Biochemist: The site on the Rho-binding antiterminator from Serratia proteamaculans mixes greasy side chains with amides and charges of both signs, spread over strands, loops and a bit of helix. How does a nanobody cover the oily parts without stranding polar groups that were well solvated in water?

The target sequence is: MNRYQPINCDLHDFLEIACLYGYRLDVELVNGQRFQATALTIQTLANEGEFIYFDNQQVCRLDHLSAITPKERDALFGRIALTE

The starting nanobody is: QVQLVESGGGLVQAGDSLRLSCAASGRTDDLLTAGWFRQALGKEREFVAVIELVLGRKYYTDSVKGRFTISRDNAKNTVYLQMNSLKPEDTAVYYCARTMLLILNQNVDENDFAYWGQGTQVTVSS

The predicted pose of the binder on its target:
């Protein structure tokens, strides 16, 4: 069983900003999956970890994110790598 | 690498039961949702059932509710589809699939699934 590994606080803050401003993100997962969706909220599910919810009904555990890139030209940040 | 292999398909008569198996190998610990899809001749592939591994919730397409049950054996890294009361309309190639994403409702998009088996044929004669 793969346990959730909390992500770096600074990286968590970028995800919170994306949810706050409702950014449409280009999302890259650690296994190479990619999609575009609007960030809605971050929630902890019981003892299973932290998950980001998107408007396309995709839900992703935060430690499975490889990178996010807001699509808005005036976004507060560009592409952020969430993995080393 | 992740490999998925389906088995258990075959030719049966209406009203019969079949159990499909999907054995997974490789790194599957981060694959939070498993599912079954099917494709009938001349039709688009459609969602049949999913099980998500965080809360244990299961979701089914309407036409199979009450007849099909998805389940999982963690020790064998295998996902099953028990198909009861089979109808000719259930005739299709059945595919298993896995994804890192968590799926929490029956609005299941096949494009969310990264890993696919090669499929097993189920034929239900009247």
């Amino acid at each position: 069983m793969n346990r959730y590994q909390p992500i770096n606080c600074d990286l968590h803050d970028f995800l919170e900003i994306a949810c706050l401003y409702g950014y449409r993100l280009d999302v890259e997962l650690v296994n190479g999956q990619r999609f575009q969706a609007t960030a809605l909220t971050i929630q902890t599910l019981a003892n299973e970890g932290e998950f980001i919810y998107f408007d396309n009904q995709q839900v992703c555990r935060l430690d499975h994110l490889s990178a996010i890139t807001p699509k808005e030209r005036d976004a507060l940040f560009g592409r952020i790598a969430l993995t080393e | 690498q992740v490999q998925l292999v389906e088995s258990g398909g075959g030719l049966v008569q209406a009203g019969d039961s079949l159990r499909l198996s999907c054995a997974a190998s490789g790194r599957t610990d981060d694959l939070l949702t498993a599912g079954w899809f099917r494709q009938a001749l001349g039709k688009e592939r459609e969602f049949v059932a999913v099980i998500e591994l965080v809360l244990g919730r299961k979701y089914y397409t309407d036409s199979v509710k009450g007849r099909f049950t998805i389940s999982r054996d963690n020790a064998k890294n295998t996902v099953y589809l028990q198909m009861n009361s089979l109808k000719p309309e259930d005739t299709a190639v059945y595919y298993c699939a896995r994804t890192m994403l968590l799926i929490l409702n029956q609005n299941v998009d096949e494009n969310d699934f990264a890993y696919w088996g090669q499929g097993t044929q189920v034929t239900v004669s009247s």

Structural biologist: It has to match that surface piece by piece. All the structures and binding outcomes here are computed, not measured. We number each chain sequentially, without an antibody scheme. At the start, the binder's CDR1 lies by target N2, R61 and H64, its CDR2 touches target E48 and F51, and its CDR3 runs along the strand holding target Q57 to C60. Each variant changes the running best and is compared with it.

Biochemist: Is predicted binding gained or reduced with D30T in CDR1?

Structural biologist: Reduced, by a wide margin. Binder D30 forms a salt bridge with target R61 and hydrogen bonds with target N2 and H64. Threonine only rests against H64, and binder L101 also loses target L29. A neutral hydroxyl seems a poor substitute for the carboxylate, so the starting design stays.

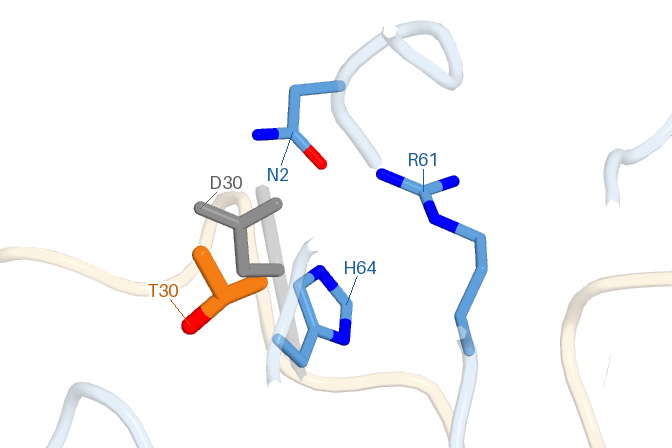
D30T beside target N2, R61 and H64, with the old side chain gray, the new one orange and target residues blue. Each close-up shows one of several predicted models, with close polar atoms joined by dashes; a bond that most other predictions lack is treated as absent in the text.

Biochemist: How does D30N+L32I affect the computed thermodynamic favourability of binding?

Structural biologist: It goes down sharply. Originally both CDR1 residues touch target H64, and D30 has its polar partners. This variant yields no reliable bound arrangement, so I can't describe new contacts or divide the blame.

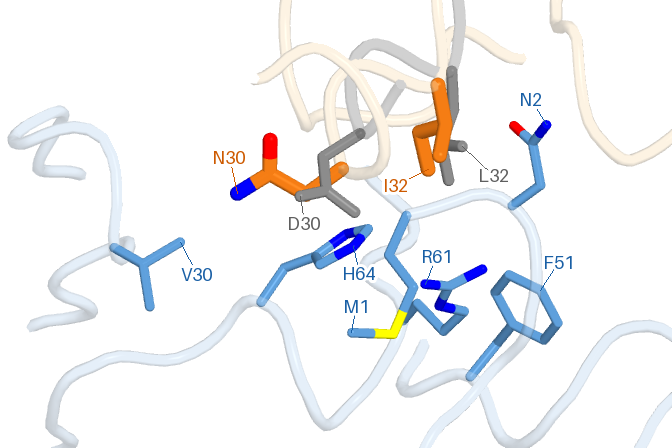
D30N+L32I with nearby target residues, including N2, F51, R61 and H64.

Biochemist: What happens to predicted affinity with L32Y+Y115H?

Structural biologist: It falls steeply. Binder Y32 trades leucine's contact with target H64 for hydrogen bonds to target E48 and R61 and contact with F51. Meanwhile, binder H115 in CDR3 loses the tyrosine's hydrogen bond to target N31, and binder V54 leaves F51. The lost bond may matter, but neither change is isolated here.

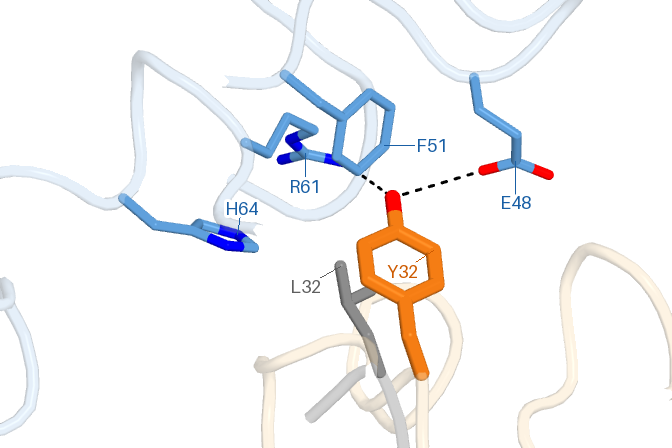
L32Y with target E48, F51, R61 and H64.

Biochemist: Is D30N alone predicted to give the target a stronger partner?

Structural biologist: No, a much weaker one. Asparagine is nearly the shape of aspartate, yet it keeps only a touch on target H64, with no salt bridge or hydrogen bonds. That suggests the position needs the charge as well as the shape.

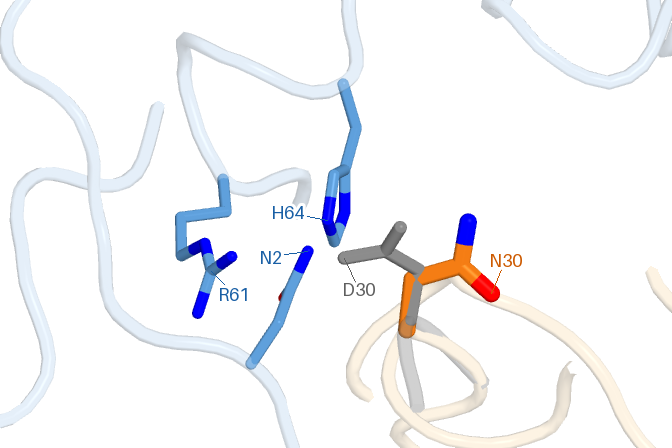
D30N with target N2, R61 and H64.

Biochemist: Does L32Y+V54I gain or reduce modelled binding?

Structural biologist: It reduces it. Binder Y32 again hydrogen-bonds to target E48 and R61, while I54 in CDR2 touches E48 and F51 as valine does. Two enlarged side chains now share F51 and might crowd each other, but the contacts don't settle the cause. The starting design remains the running best.

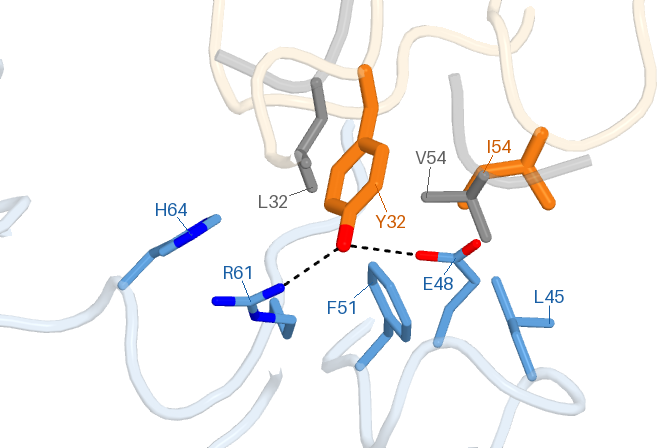
L32Y+V54I with target L45, E48, F51, R61 and H64.

Biochemist: And the predicted favourability of binding with L102V in CDR3?

Structural biologist: It goes down a long way. Like leucine, valine lies against target F51 and V59 and pairs its backbone with V59. Being a carbon shorter, it may fill that hydrophobic patch less well. Binder D30 also loses its hydrogen bond to target N2.

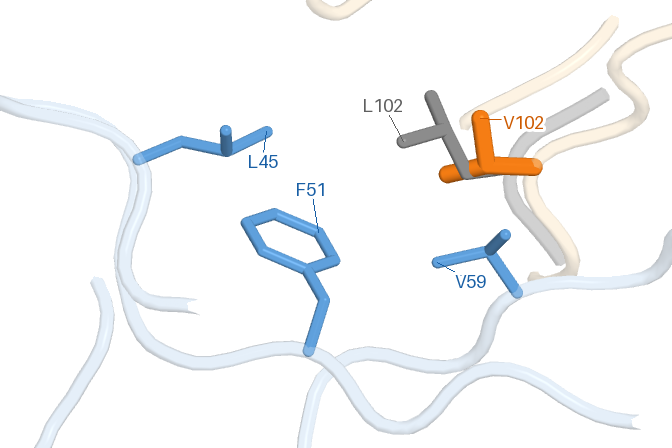
L102V with target L45, F51 and V59.

Biochemist: What does L102I+N105S do to expected affinity?

Structural biologist: Affinity rises, and this becomes the running best. Binder I102 retains leucine's size, its contacts with target F51 and V59, and the backbone bond. Binder S105 touches target Q57 without asparagine's hydrogen bond, while binder L104 gains a backbone hydrogen bond to Q57 and contact with V59. CDR3 may sit better along the strand, though that bond also appears in losing variants, and neither change can claim the credit alone.

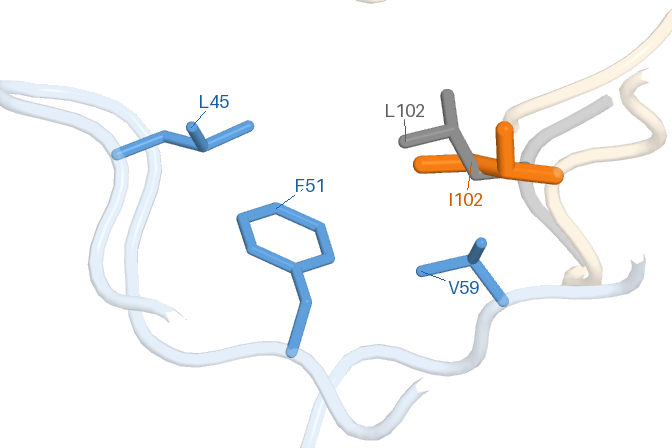
L102I with target L45, F51 and V59.

Biochemist: On that new background, does D30N make a stronger predicted partner?

Structural biologist: No, a weaker one. The binder's aspartate here has a salt bridge to target R61 and a hydrogen bond to target H64, and asparagine forfeits both, merely touching H64. The altered CDR3 doesn't appear to remove the need for the charge.

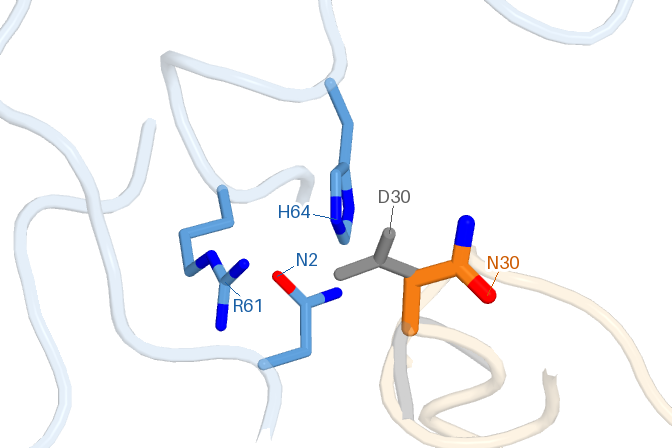
D30N with target N2, R61 and H64.

Biochemist: Is computed binding gained or reduced with L32Y by itself?

Structural biologist: Gained, so Y32 is carried forward with I102 and S105. Leucine touches only target H64. Tyrosine lies against target E48, F51 and R61 and hydrogen-bonds to both charged residues. Its ring and hydroxyl, which can donate and accept, plausibly suit this mixed patch. The earlier losses with Y32 involve other changes and a different CDR3, so context seems to matter.

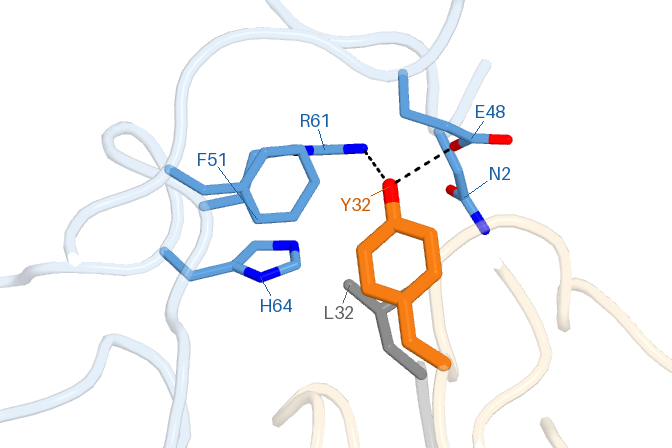
L32Y with target N2, E48, F51, R61 and H64.

Biochemist: How does the modelled favourability of binding respond to D30S?

Structural biologist: It goes down. Serine touches target N2 but gives up the hydrogen bonds to N2 and H64 and the salt bridge to R61. As with threonine, a hydroxyl apparently can't do the acid's job.

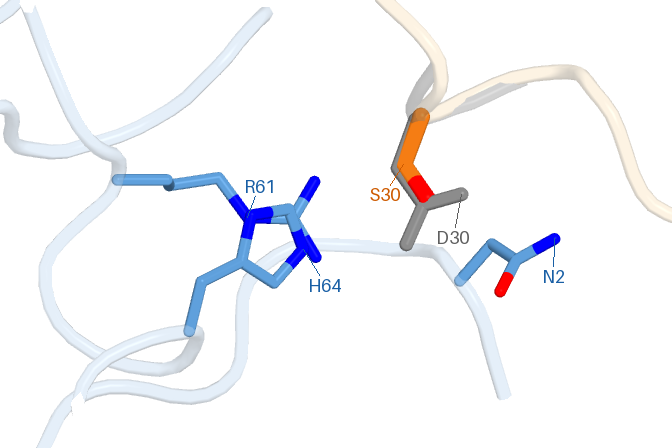
D30S with target N2, R61 and H64.

Biochemist: What happens to predicted affinity when V54I comes in alone?

Structural biologist: It holds about steady. Binder V54 now only grazes target L45 and E48. Isoleucine meets E48 more fully, but an extra carbon against a charged residue probably offers little. The running best keeps valine.

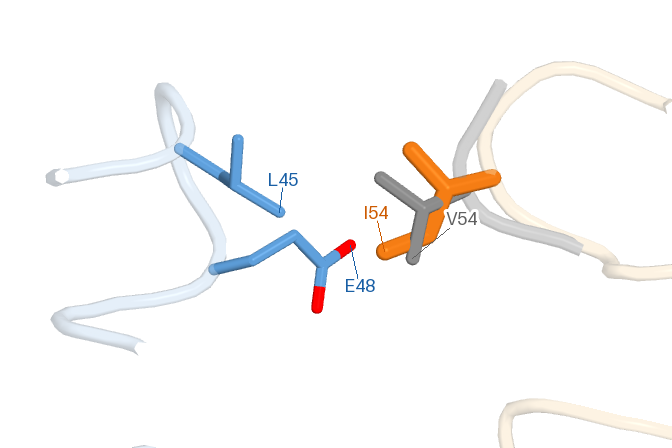
V54I with target L45 and E48.

Biochemist: Would Y32L+R57N be expected to make a stronger partner?

Structural biologist: No, a roughly equivalent one, and it isn't adopted. Binder L32 returns to target H64, giving up E48, F51 and R61, while binder L101 regains target F35 and loses C60. Binder position 57, in CDR2, makes no lasting contact as either residue. R57N might offset the loss of tyrosine indirectly, or tyrosine's advantage may be modest; the contacts can't tell us.

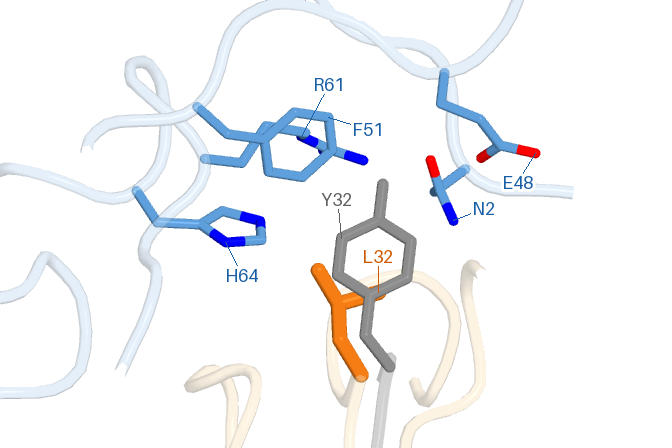
Y32L with target N2, E48, F51, R61 and H64.

Biochemist: Does R27A+L104S gain or reduce predicted binding?

Structural biologist: It reduces it greatly, and the contacts hardly explain why. Binder R27 in CDR1 only brushes target M1 and N2, and alanine still brushes N2. Binder S104 keeps the backbone bond to target Q57. Losing leucine's hydrophobic bulk beside the strand could be costly, but so could losing the arginine.

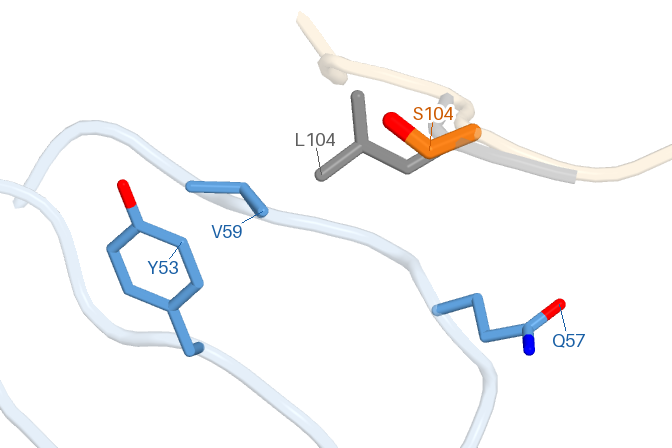
L104S with target Y53, Q57 and V59.

Biochemist: How is computed favourability affected by D30H?

Structural biologist: It drops heavily. Histidine still hydrogen-bonds to target N2, and binder D29 gains a bond there, but the links to target R61 and H64 are gone. Bonding to N2 seems unable to make up for them.

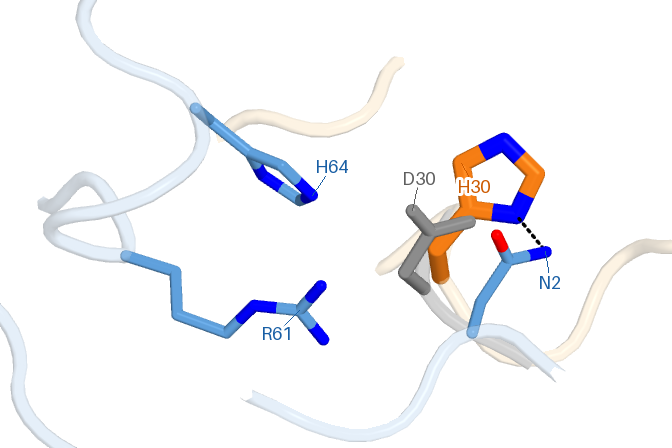
D30H with target N2, R61 and H64.

Biochemist: And modelled affinity with D30M?

Structural biologist: It falls a great deal. Methionine skims target N2 and H64 with none of aspartate's polar bonds, and binder Y32 loses its hydrogen bond to target E48. A greasy chain looks ill suited to this polar cluster.

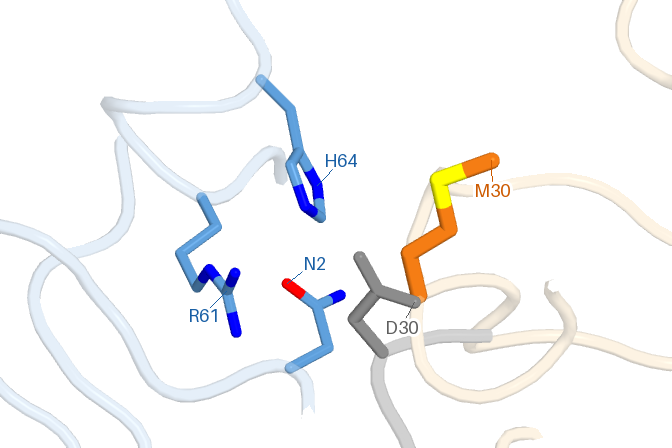
D30M with target N2, R61 and H64.

Biochemist: Does M100Q in CDR3 give a stronger partner in the predictions?

Structural biologist: No, a weaker one. Binder M100 lies against target V30, N31 and H64, whereas glutamine keeps only H64. The salt bridge from binder D30 to target R61 also disappears. The two side chains are similar in length, so I infer that this spot prefers a nonpolar one to an amide that is costly to strip of water.

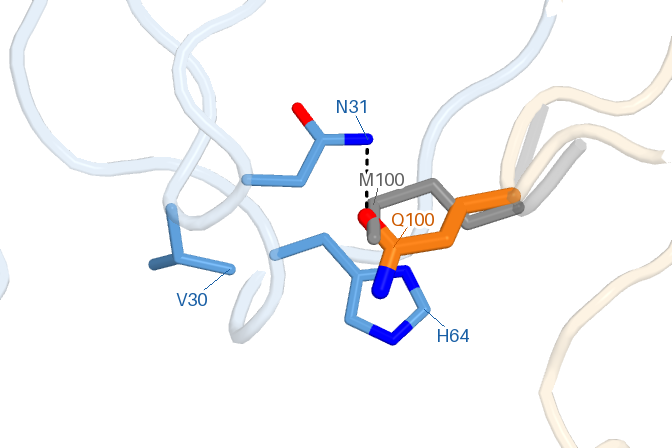
M100Q with target V30, N31 and H64.

Biochemist: Is predicted binding gained or reduced with F113M?

Structural biologist: Gained, and M113 joins the running best. Both phenylalanine and methionine make only glancing contact with target Q33, so the interface doesn't explain it. A flexible side chain might help CDR3 settle, but that is conjecture.

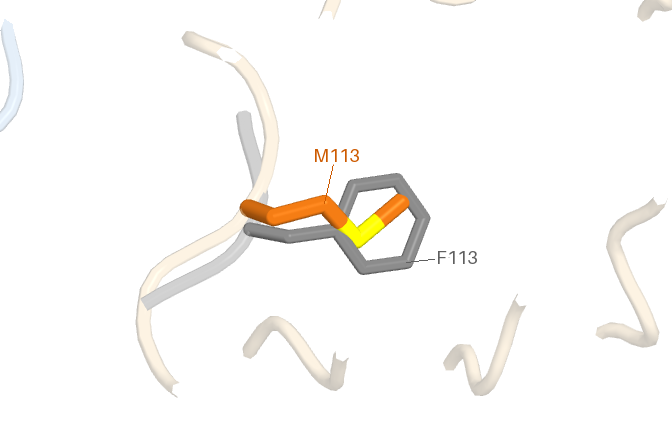
F113M, with no target residue close enough to be drawn.

Biochemist: What does T99I do to the expected favourability of binding?

Structural biologist: It goes down. Either residue at binder position 99 scarcely reaches target Q33, but other contacts go: binder N111 loses its backbone hydrogen bond to Q33, D112 its bond to target Q58, and L104 its side-on contact with target Q57. Threonine may support the shape of CDR3 in a way the larger, nonpolar isoleucine cannot.

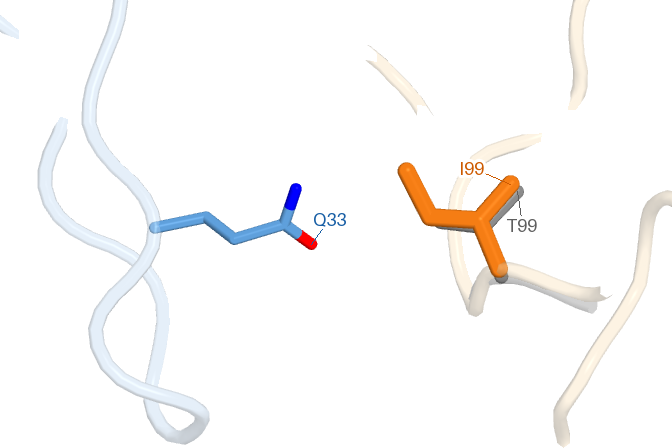
T99I with target Q33.

Biochemist: What happens to computed affinity with D29R in CDR1?

Structural biologist: It holds about steady, so the change isn't kept. Binder D29 only grazes target N2. Arginine bonds to N2 through its own backbone, hydrogen-bonds to the backbone of target N47 and forms a salt bridge with target E48, while binder R27 loses its bond to N2. That loss, and the cost of desolvating and ordering an arginine, may cancel the gains.

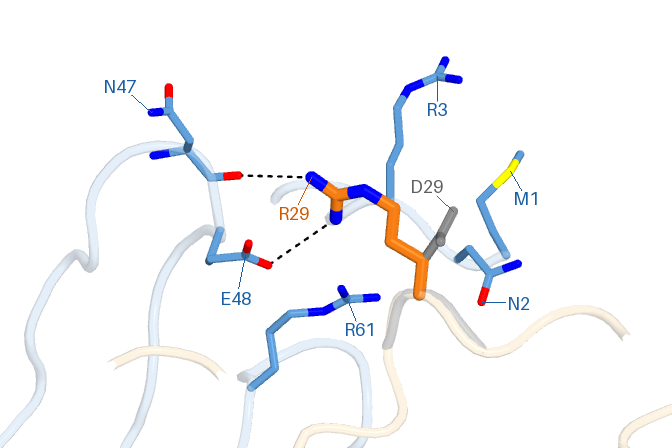
D29R with nearby target residues, including N2, N47, E48 and R61.

Biochemist: Which design comes out best overall?

Structural biologist: The one carrying L32Y+L102I+N105S+F113M. It is predicted to bind far better than the start, and its interface is modelled with confidence.

Its sequence is: QVQLVESGGGLVQAGDSLRLSCAASGRTDDLYTAGWFRQALGKEREFVAVIELVLGRKYYTDSVKGRFTISRDNAKNTVYLQMNSLKPEDTAVYYCARTMLIILSQNVDENDMAYWGQGTQVTVSS

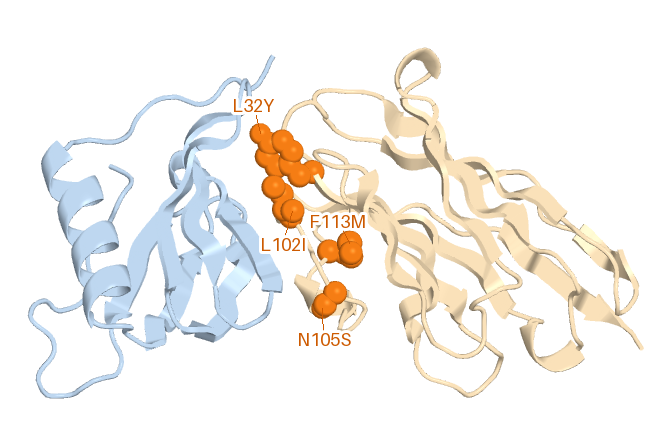
The whole final complex, with the target pale blue, the binder pale orange and the side chains that differ from the start as orange spheres.

Biochemist: So what does this target want from a binder?

Structural biologist: In CDR1, the predictions favor aspartate at binder position 30, beside target N2, R61 and H64. Every replacement tried does worse, probably for want of the charge, although the final model retains the hydrogen bond to H64 without a steady R61 salt bridge. Tyrosine at binder position 32 suits target E48, F51 and R61, with a benefit that depends on context.

In CDR3 they favor a hydrophobic run paired with the target's strand: binder M100 against target L29, V30, N31 and H64, binder L101 against target L29, F35 and C60, and a leucine-sized residue at 102 against target F51 and V59. The backbones of binder I102 and L104 bond to target V59 and Q57, and binder N111 and D112 hold the target's Q33 and Q58 edge. Binder T99 and M113 are preferred too, apparently indirectly.

They argue against removing the acid at binder position 30, shrinking 102 to valine, or putting glutamine at 100 or isoleucine at 99. Losing R27 and L104 together is also disfavored, and extra contacts from binder positions 29 and 54 bring no clear predicted gain.